# Substitutions in a minibinder directed at CheW

The target is CheW from Spirochaetota, a protein that couples chemoreceptors to the kinase CheA in bacterial chemotaxis.

Target sequence: MSTDAENQYVAFKLGNEEYGVKILSVQEIYSLPVLTRIPNTPPFIKGVINLRGDVIPIIDLRTKFNMEHQETGKNSVIIVAKTGAEEKNLKTIGMVVDTVSDVLTFSRDNIQDMPEFSSGINTRYIEKMGKIGDRLVILLNLEKLLSLEELTQIDSISRK

The starting binder has 92 residues: MSPQEYVKELRELALELFDDNDPKEIYKEAQELMEELIKELAKMLAESDNPEEALKELSGYSNRAGIYFIFIGAFAINGYPGAHRHYRRRHQ

Folding the sequences together gives this model.
């Protein structure tokens, strides 16, 4: 049971691409609520929500990944997850995605590590690639999704 | 072909690496797709009335295509990172 959860991913879509994050990092999944905007925040900050008294910054992954702007649809959701390198310093963020697909478990033959290349293309936030049927899922490393600078900016928002 | 269609083709090539296909042949196809994508992105930038927005779009397509291209290249250059035996068939 716990071993299976360590290999499970919540799959979601951004445009024509499919991504996944480890299910153990996910706290909650919501339909897109009304967001409270905070002025003078970086463009990838879509707003905040109040979750049980905590102010949770909401990240627009389309903007973060320089994808085509698209209005959030009726199926849009927020994935609330913990991010960070150490369990003592985990931060809670929300990520807006186009839709959540399902929870996936990949067989050993259908998952491969993303190699470490120095290429000028930012791939450090990608841990693995996984295949399910004809679906290729980009498995994110939430610990590396945000730069140190971005984490600092988010930390200032969350302190409220 | 549009930039998004090139990205889709690269994704489909990356899927083929999980089958018993020759990684070096797939990498050669991926190189050709990347060359054509670069031409389309250069055209998009040259024709744009808003260079800042065009550069953001170019960056987005380049990153998505690059993810698949880097994944494919790792197999062709270094072999299977997980030491899977199915790509090492007799046609090695």
């Amino acid at each position: 049971m716990s071993t299976d959860a360590e290999n499970q991913y919540v799959a979601f879509k951004l445009g024509n691409e499919e991504y996944g994050v480890k299910i153990l990092s996910v706290q909650e999944i919501y339909s897109l609520p009304v967001l409270t905007r905070i002025p003078n925040t970086p463009p990838f900050i879509k707003g905040v929500i109040n979750l049980r008294g905590d102010v949770i910054p909401i990240i627009d992954l389309r903007t973060k990944f320089n994808m085509e702007h698209q209005e959030t649809g009726k199926n849009s959701v927020i994935i609330v997850a913990k991010t960070g390198a150490e369990e003592k310093n985990l931060k809670t963020i929300g990520m807006v995605v186009d839709t959540v697909s399902d929870v996936l478990t990949f067989s050993r033959d259908n998952i491969q590590d993303m190699p470490e290349f120095s290429s000028g293309i930012n791939t450090r936030y990608i841990e693995k690639m996984g295949k399910i049927g004809d679906r290729l899922v980009i498995l994110l490393n939430l610990e590396k999704l945000l730069s140190l600078e971005e984490l600092t900016q988010i930390d200032s928002i969350s302190r409220k | 072909m549009s930039p998004q269609e090139y990205v889709k083709e690269l994704r489909e090539l990356a899927l083929e690496l999980f089958d018993d296909n020759d990684p070096k042949e797939i990498y050669k196809e991926a190189q050709e797709l990347m060359e054509e994508l670069i031409k389309e992105l250069a055209k998009m930038l040259a024709e744009s009335d808003n260079p800042e927005e065009a550069l953001k779009e170019l960056s987005g397509y380049s990153n998505r295509a690059g993810i698949y291209f880097i994944f494919i290249g790792a197999f062709a250059i270094n072999g299977y990172p997980g030491a899977h035996r199915h790509y090492r068939r007799r046609h090695q």

The site is built mostly of strands and loops. It includes the target's nonpolar Met114, Ile126, Met129 and Leu136, along with polar Asn16, Glu17, Asn66, Gln112 and Lys131, and the binder meets it with helices 1 and 3. All structures and binding effects here are computed, and none has been measured. The starting design is the first lead, and each new design is made from the current lead and compared with it.

## R11M, L15Y and I67L

The binder's Arg11 forms a salt bridge with target Glu17, Leu15 rests on Lys131, Asp134 and Leu136, and Ile67 touches Ile126. With all three replaced, predicted binding is greatly reduced. No reliable pose emerges, so the loss cannot be traced to any one substitution.

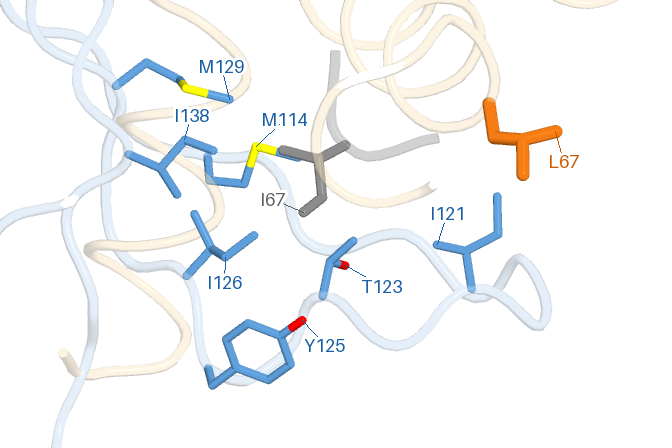
I67L overlaid on the earlier pose near Ile126 and Met129, with the old side chain gray, the new one orange and target residues blue. These views use one predicted model apiece and draw its polar contacts as dashes; a bond that most other predictions lack is treated as absent in the text.

## R11K, F18W and N63E

Besides Arg11, this design changes the binder's Phe18, which lies against target residues 110–112, Met129, Lys131 and Leu136, and Asn63, which grazes Ile121 and Asn122. Predicted binding is essentially unchanged, and the lead stays. Lys11 hydrogen-bonds to the backbone of target Asn16 and Glu63 to Tyr125, while Trp18 packs only on Lys131. Gains and losses may cancel.

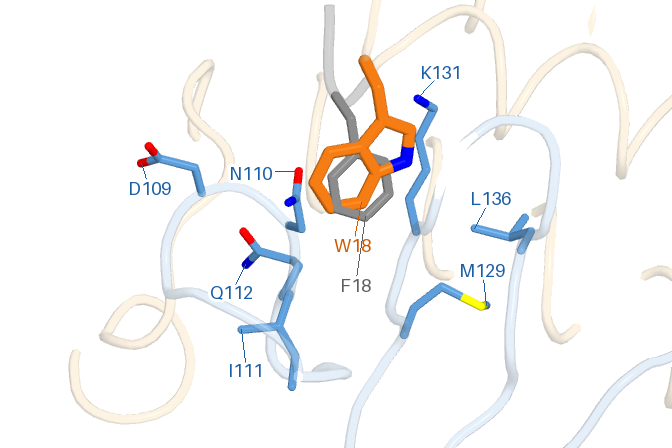
F18W beside target Asn110, Ile111, Gln112 and Lys131.

## F18W and H84N

Phe18 again becomes tryptophan, now alongside a substitution at the binder's His84, a loop residue with no lasting target contact. The model finds this design about as likely to bind, and it is not kept. Asn84 also stays clear, while Trp18 covers target residues 110–112 and Lys131. A larger ring seems tolerated without benefit.

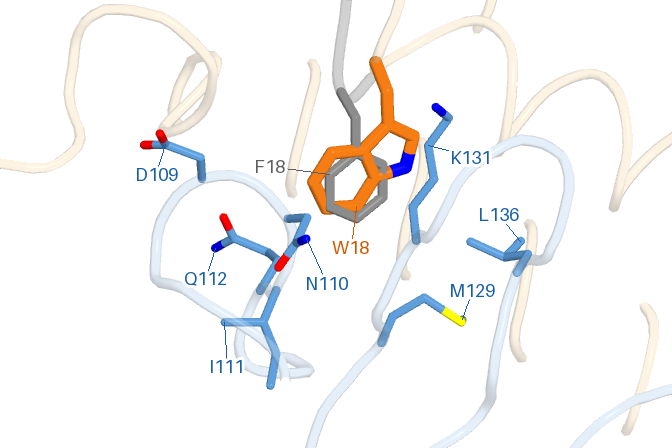
F18W with target Ile111, Gln112, Lys131 and Leu136.

## Q4E

Gln4, on the binder's first helix, only brushes target Asn16 and Glu17. The glutamate variant is predicted to bind more tightly and becomes the current lead. Glu4 packs against Asn16 and hydrogen-bonds to it, and the binder's Arg64 gains a salt bridge with Glu17. The carboxylate is a good hydrogen-bond acceptor, which probably outweighs its closeness to the like-charged target Glu68.

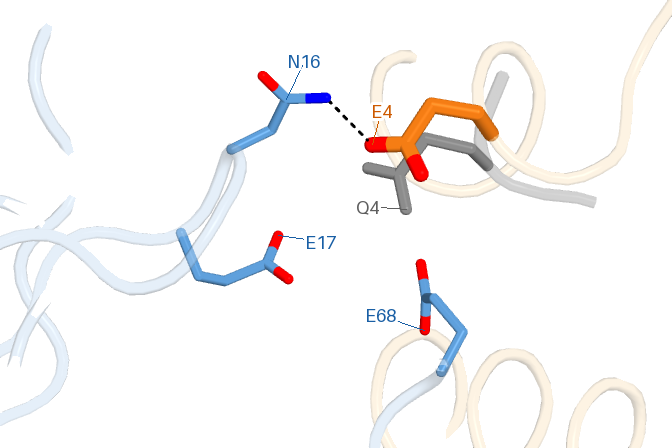
Q4E near target Asn16, Glu17 and Glu68.

## K56Y and R64Y

On helix 3, Lys56 has no steady partner, whereas Arg64 pairs with target Glu17 and Glu68. Tyrosine at both positions reduces predicted binding, so neither is kept. Tyr56 lies along target residues 67–69, and Tyr64 packs on Glu17, Met67 and Ile138 and hydrogen-bonds to Tyr19. These contacts may not repay the loss of a positive charge near acidic side chains.

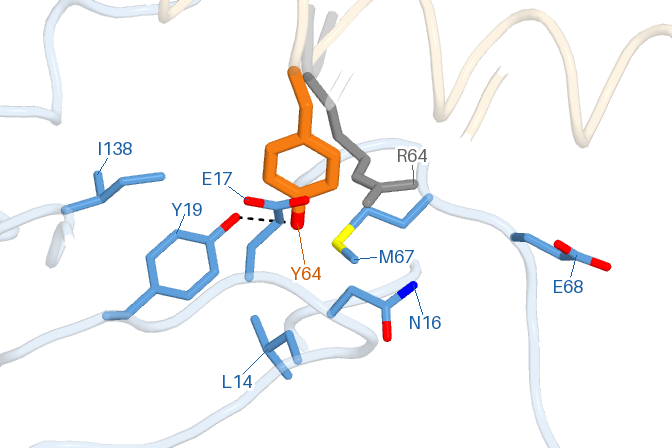
R64Y among target Glu17, Tyr19, Met67 and Glu68.

## F71L and Y80Q

The binder's Phe71 sits on target Gln112, Met114 and Met129, and its loop residue Tyr80 also touches Gln112. The double variant is expected to be a much weaker binder and is dropped. Leu71 keeps the same neighbours, but Gln80 loses contact and the binder's Arg11 loses its salt bridge. Less aromatic surface around Gln112 is a plausible cause, though either substitution could be responsible.

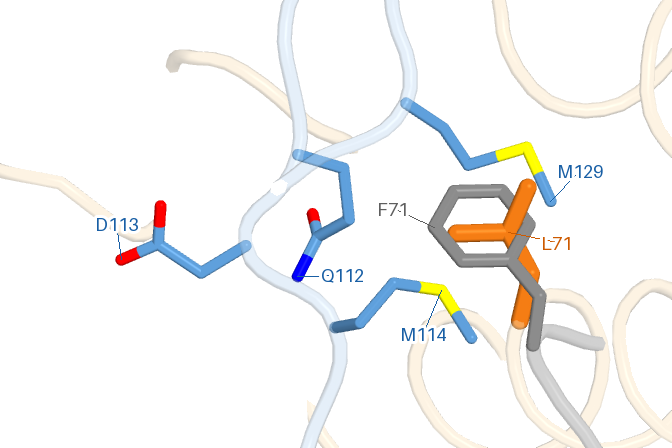
F71L against target Gln112, Met114 and Met129.

## R11K

Here the binder's Arg11, which pairs with target Glu17 and touches Leu136, is replaced alone. Predicted binding holds level, leaving the lead in place. Lys11 retains Leu136 and trades the salt bridge for a hydrogen bond to the Asn16 backbone, so either long, basic side chain appears to serve.

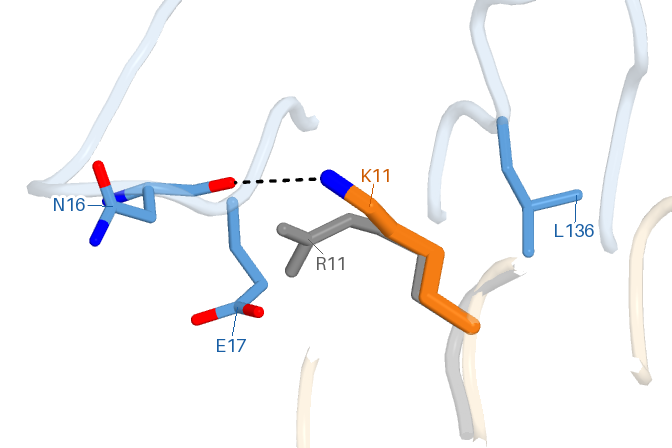
R11K near target Asn16, Glu17 and Leu136.

## D19H, Y61L and F75Y

The binder's Asp19 forms a salt bridge with target Lys131, Tyr61 skims Glu68, and Phe75 packs on Gln112. This design is far less likely to bind, by the model, and is set aside. Tyr75 adds a hydrogen bond to Gln112, but His19 merely packs on Lys131 and Leu61 loses touch. Hydrogen bonds to target Asn16 and Asn66 also disappear. The broken charge pair may contribute, but it is not tested alone.

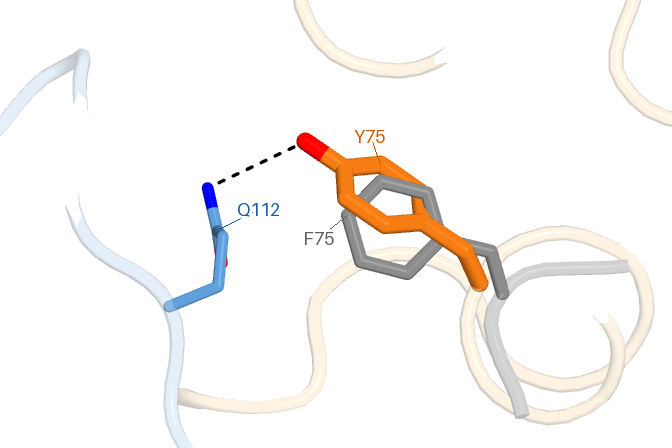
F75Y beside target Gln112.

## I67V

Ile67 of the binder rests on target Ile126. Shortening it to valine makes no real difference to predicted binding, and isoleucine is retained. Val67 still reaches Ile126, suggesting that the extra carbon is dispensable.

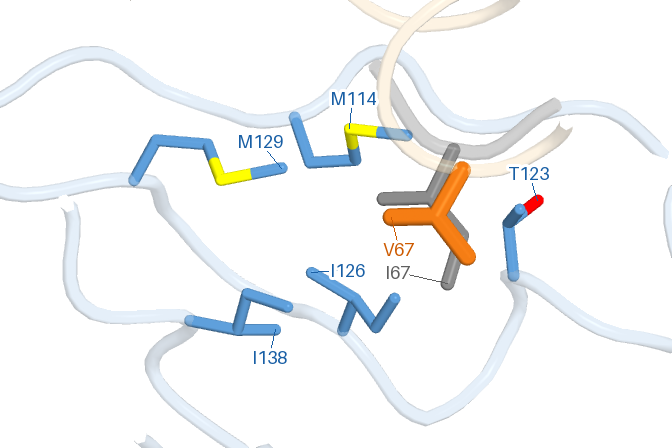
I67V facing target Ile126 and Met129.

## E53Q and S59I

On helix 3, Glu53 makes no stable contact and Ser59 hydrogen-bonds to target Asn66. Predicted binding is improved by the pair, and this design takes over as the current lead. Ile59 packs on Asn66, while Gln53 just grazes target His69. Packing may be worth more than the serine's hydrogen bond, or removing a negative charge near target Glu68 may help.

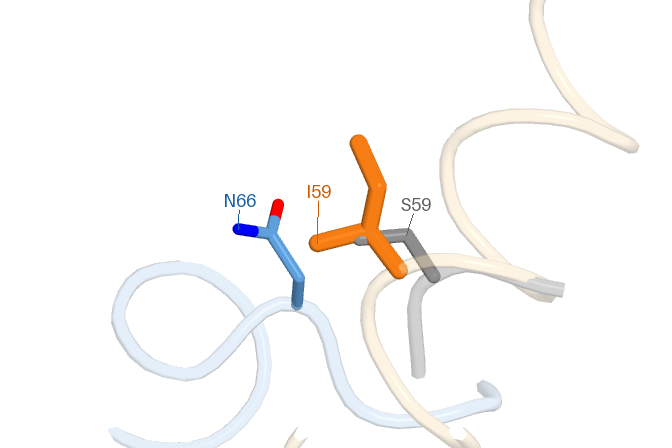
S59I next to target Asn66.

## Y68F

The binder's Tyr68 hydrogen-bonds to target Glu17 and packs on it, Met129, Leu136 and Ile138. Removing the hydroxyl leaves predicted binding about the same, and tyrosine stays. Phe68 preserves the packing, so the ring probably matters more than the hydrogen bond.

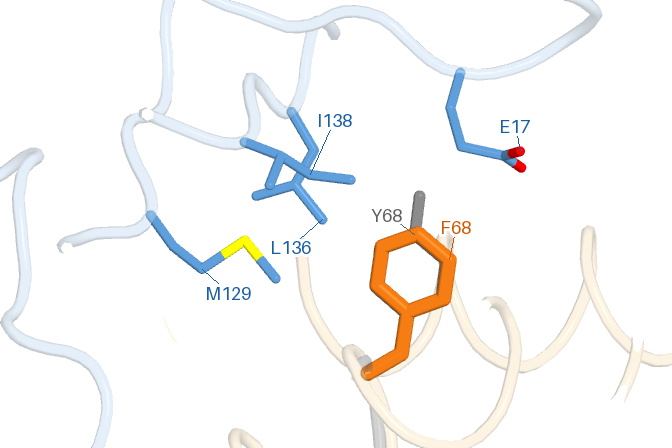
Y68F among target Glu17, Met129, Leu136 and Ile138.

## R11K, F75Y and Y80W

In the current lead, Arg11 touches target Leu136, Phe75 has no steady contact, and Tyr80 lies on Gln112. The triple variant is expected to be a stronger binder, and all three substitutions are carried forward. Lys11 again bonds to the Asn16 backbone. Tyr75 hydrogen-bonds to the backbone of target Asp113 and, with the binder's Trp80 and Pro81, packs around Gln112. R11K alone was neutral in an earlier lead, which points tentatively to the aromatic pair.

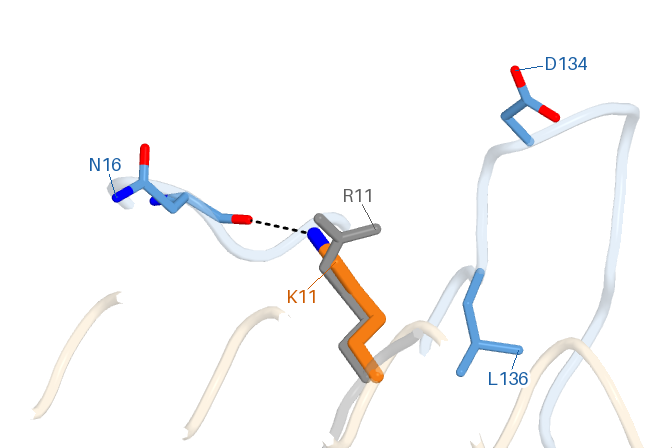
R11K with target Asn16, Asp134 and Leu136.

## E4S and W80T

The binder's Glu4 hydrogen-bonds to target Asn16, and Trp80 covers Gln112. With smaller residues at both, the design is predicted to bind far more weakly and is discarded. Neither Ser4 nor Thr80 holds a target contact, and the binder's Tyr75 loses its bond to Asp113. Both replacements are probably too short to reach.

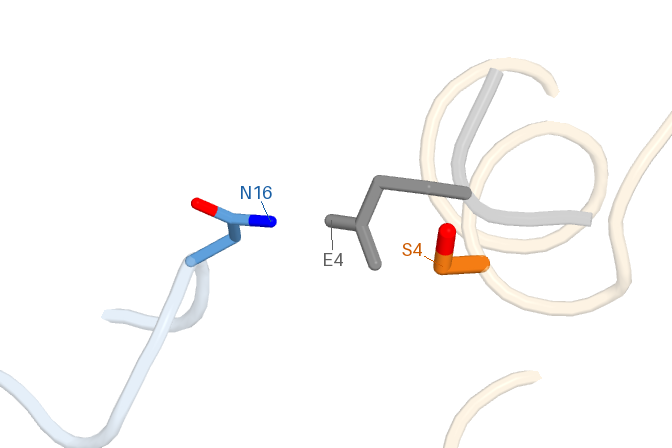
E4S near target Asn16.

## A14L

Ala14, on helix 1, makes only glancing contact with target Leu136. Leucine here reduces predicted binding, and the lead stands. Leu14 packs on Met129 and Leu136, but the binder's Phe18 comes away from target residues 110–112. The added bulk seems to displace a more valuable neighbour.

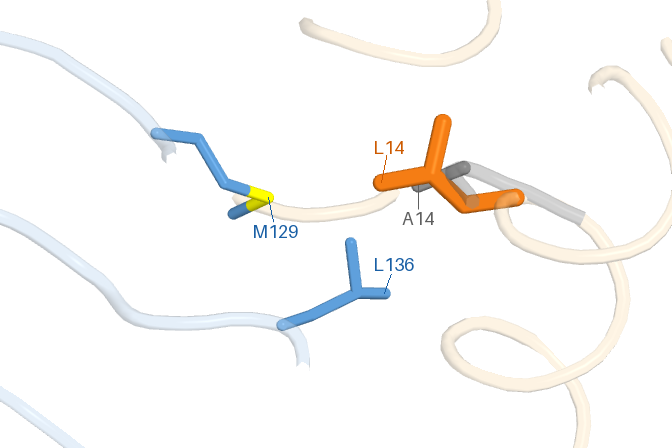
A14L facing target Met129 and Leu136.

## F18Q

The binder's Phe18 spans target residues 110–112, Lys131 and Leu136. Predicted binding falls sharply with glutamine, which is not kept. Gln18 contacts only Lys131, through packing and a hydrogen bond. The pose shifts, and the binder's Glu4, Tyr68 and Tyr75 each lose an interaction. Since tryptophan was tolerated, an aromatic ring here probably helps seat the binder.

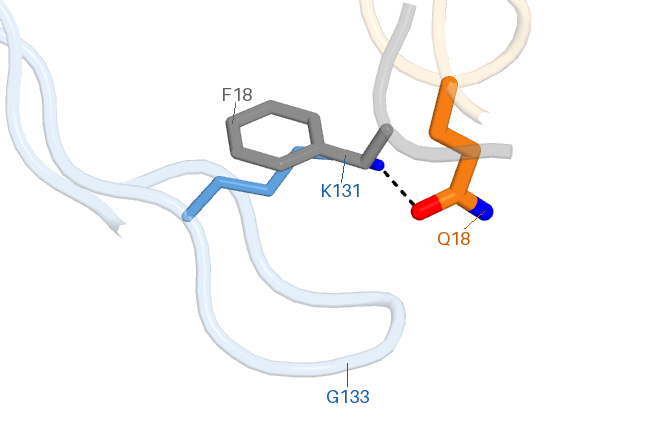
F18Q near target Lys131 and Gly133, with the old binder overlaid on the new pose.

## The resulting design

The best design carries Q4E, R11K, E53Q, S59I, F75Y and Y80W. It is predicted to bind much more tightly than the start, with a confidently modelled interface.

Final sequence: MSPEEYVKELKELALELFDDNDPKEIYKEAQELMEELIKELAKMLAESDNPEQALKELIGYSNRAGIYFIFIGAYAINGWPGAHRHYRRRHQ

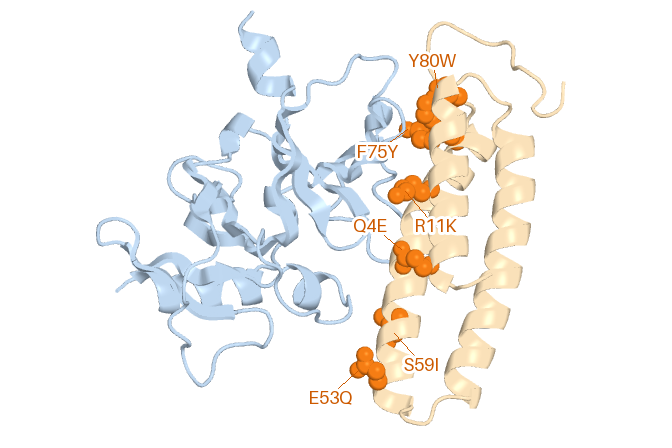
The final complex, with the target pale blue, the binder pale orange and side chains that differ from the start as orange spheres.

## What CheW wants from a binder

The predictions favor an aromatic core at binder positions 18, 68 and 71, covering the target from Asn110 to Met114 and around Met129 and Leu136, with a branched nonpolar residue at 67 and room left by alanine at 14. At the rim they favor glutamate at 4 for target Asn16, and lysine or arginine at 11. Less certainly, because these were changed only in combination, they favor Tyr75 and Trp80 around target Gln112, Gln53 with Ile59 on helix 3, and keeping Arg64 opposite target Glu17 and Asp19 opposite Lys131.

The models argue against crowding position 14, replacing the ring at 18 with a polar side chain, and shortening 4 and 80 together. New contacts appear to help only when they leave the existing packing and charge pairs intact.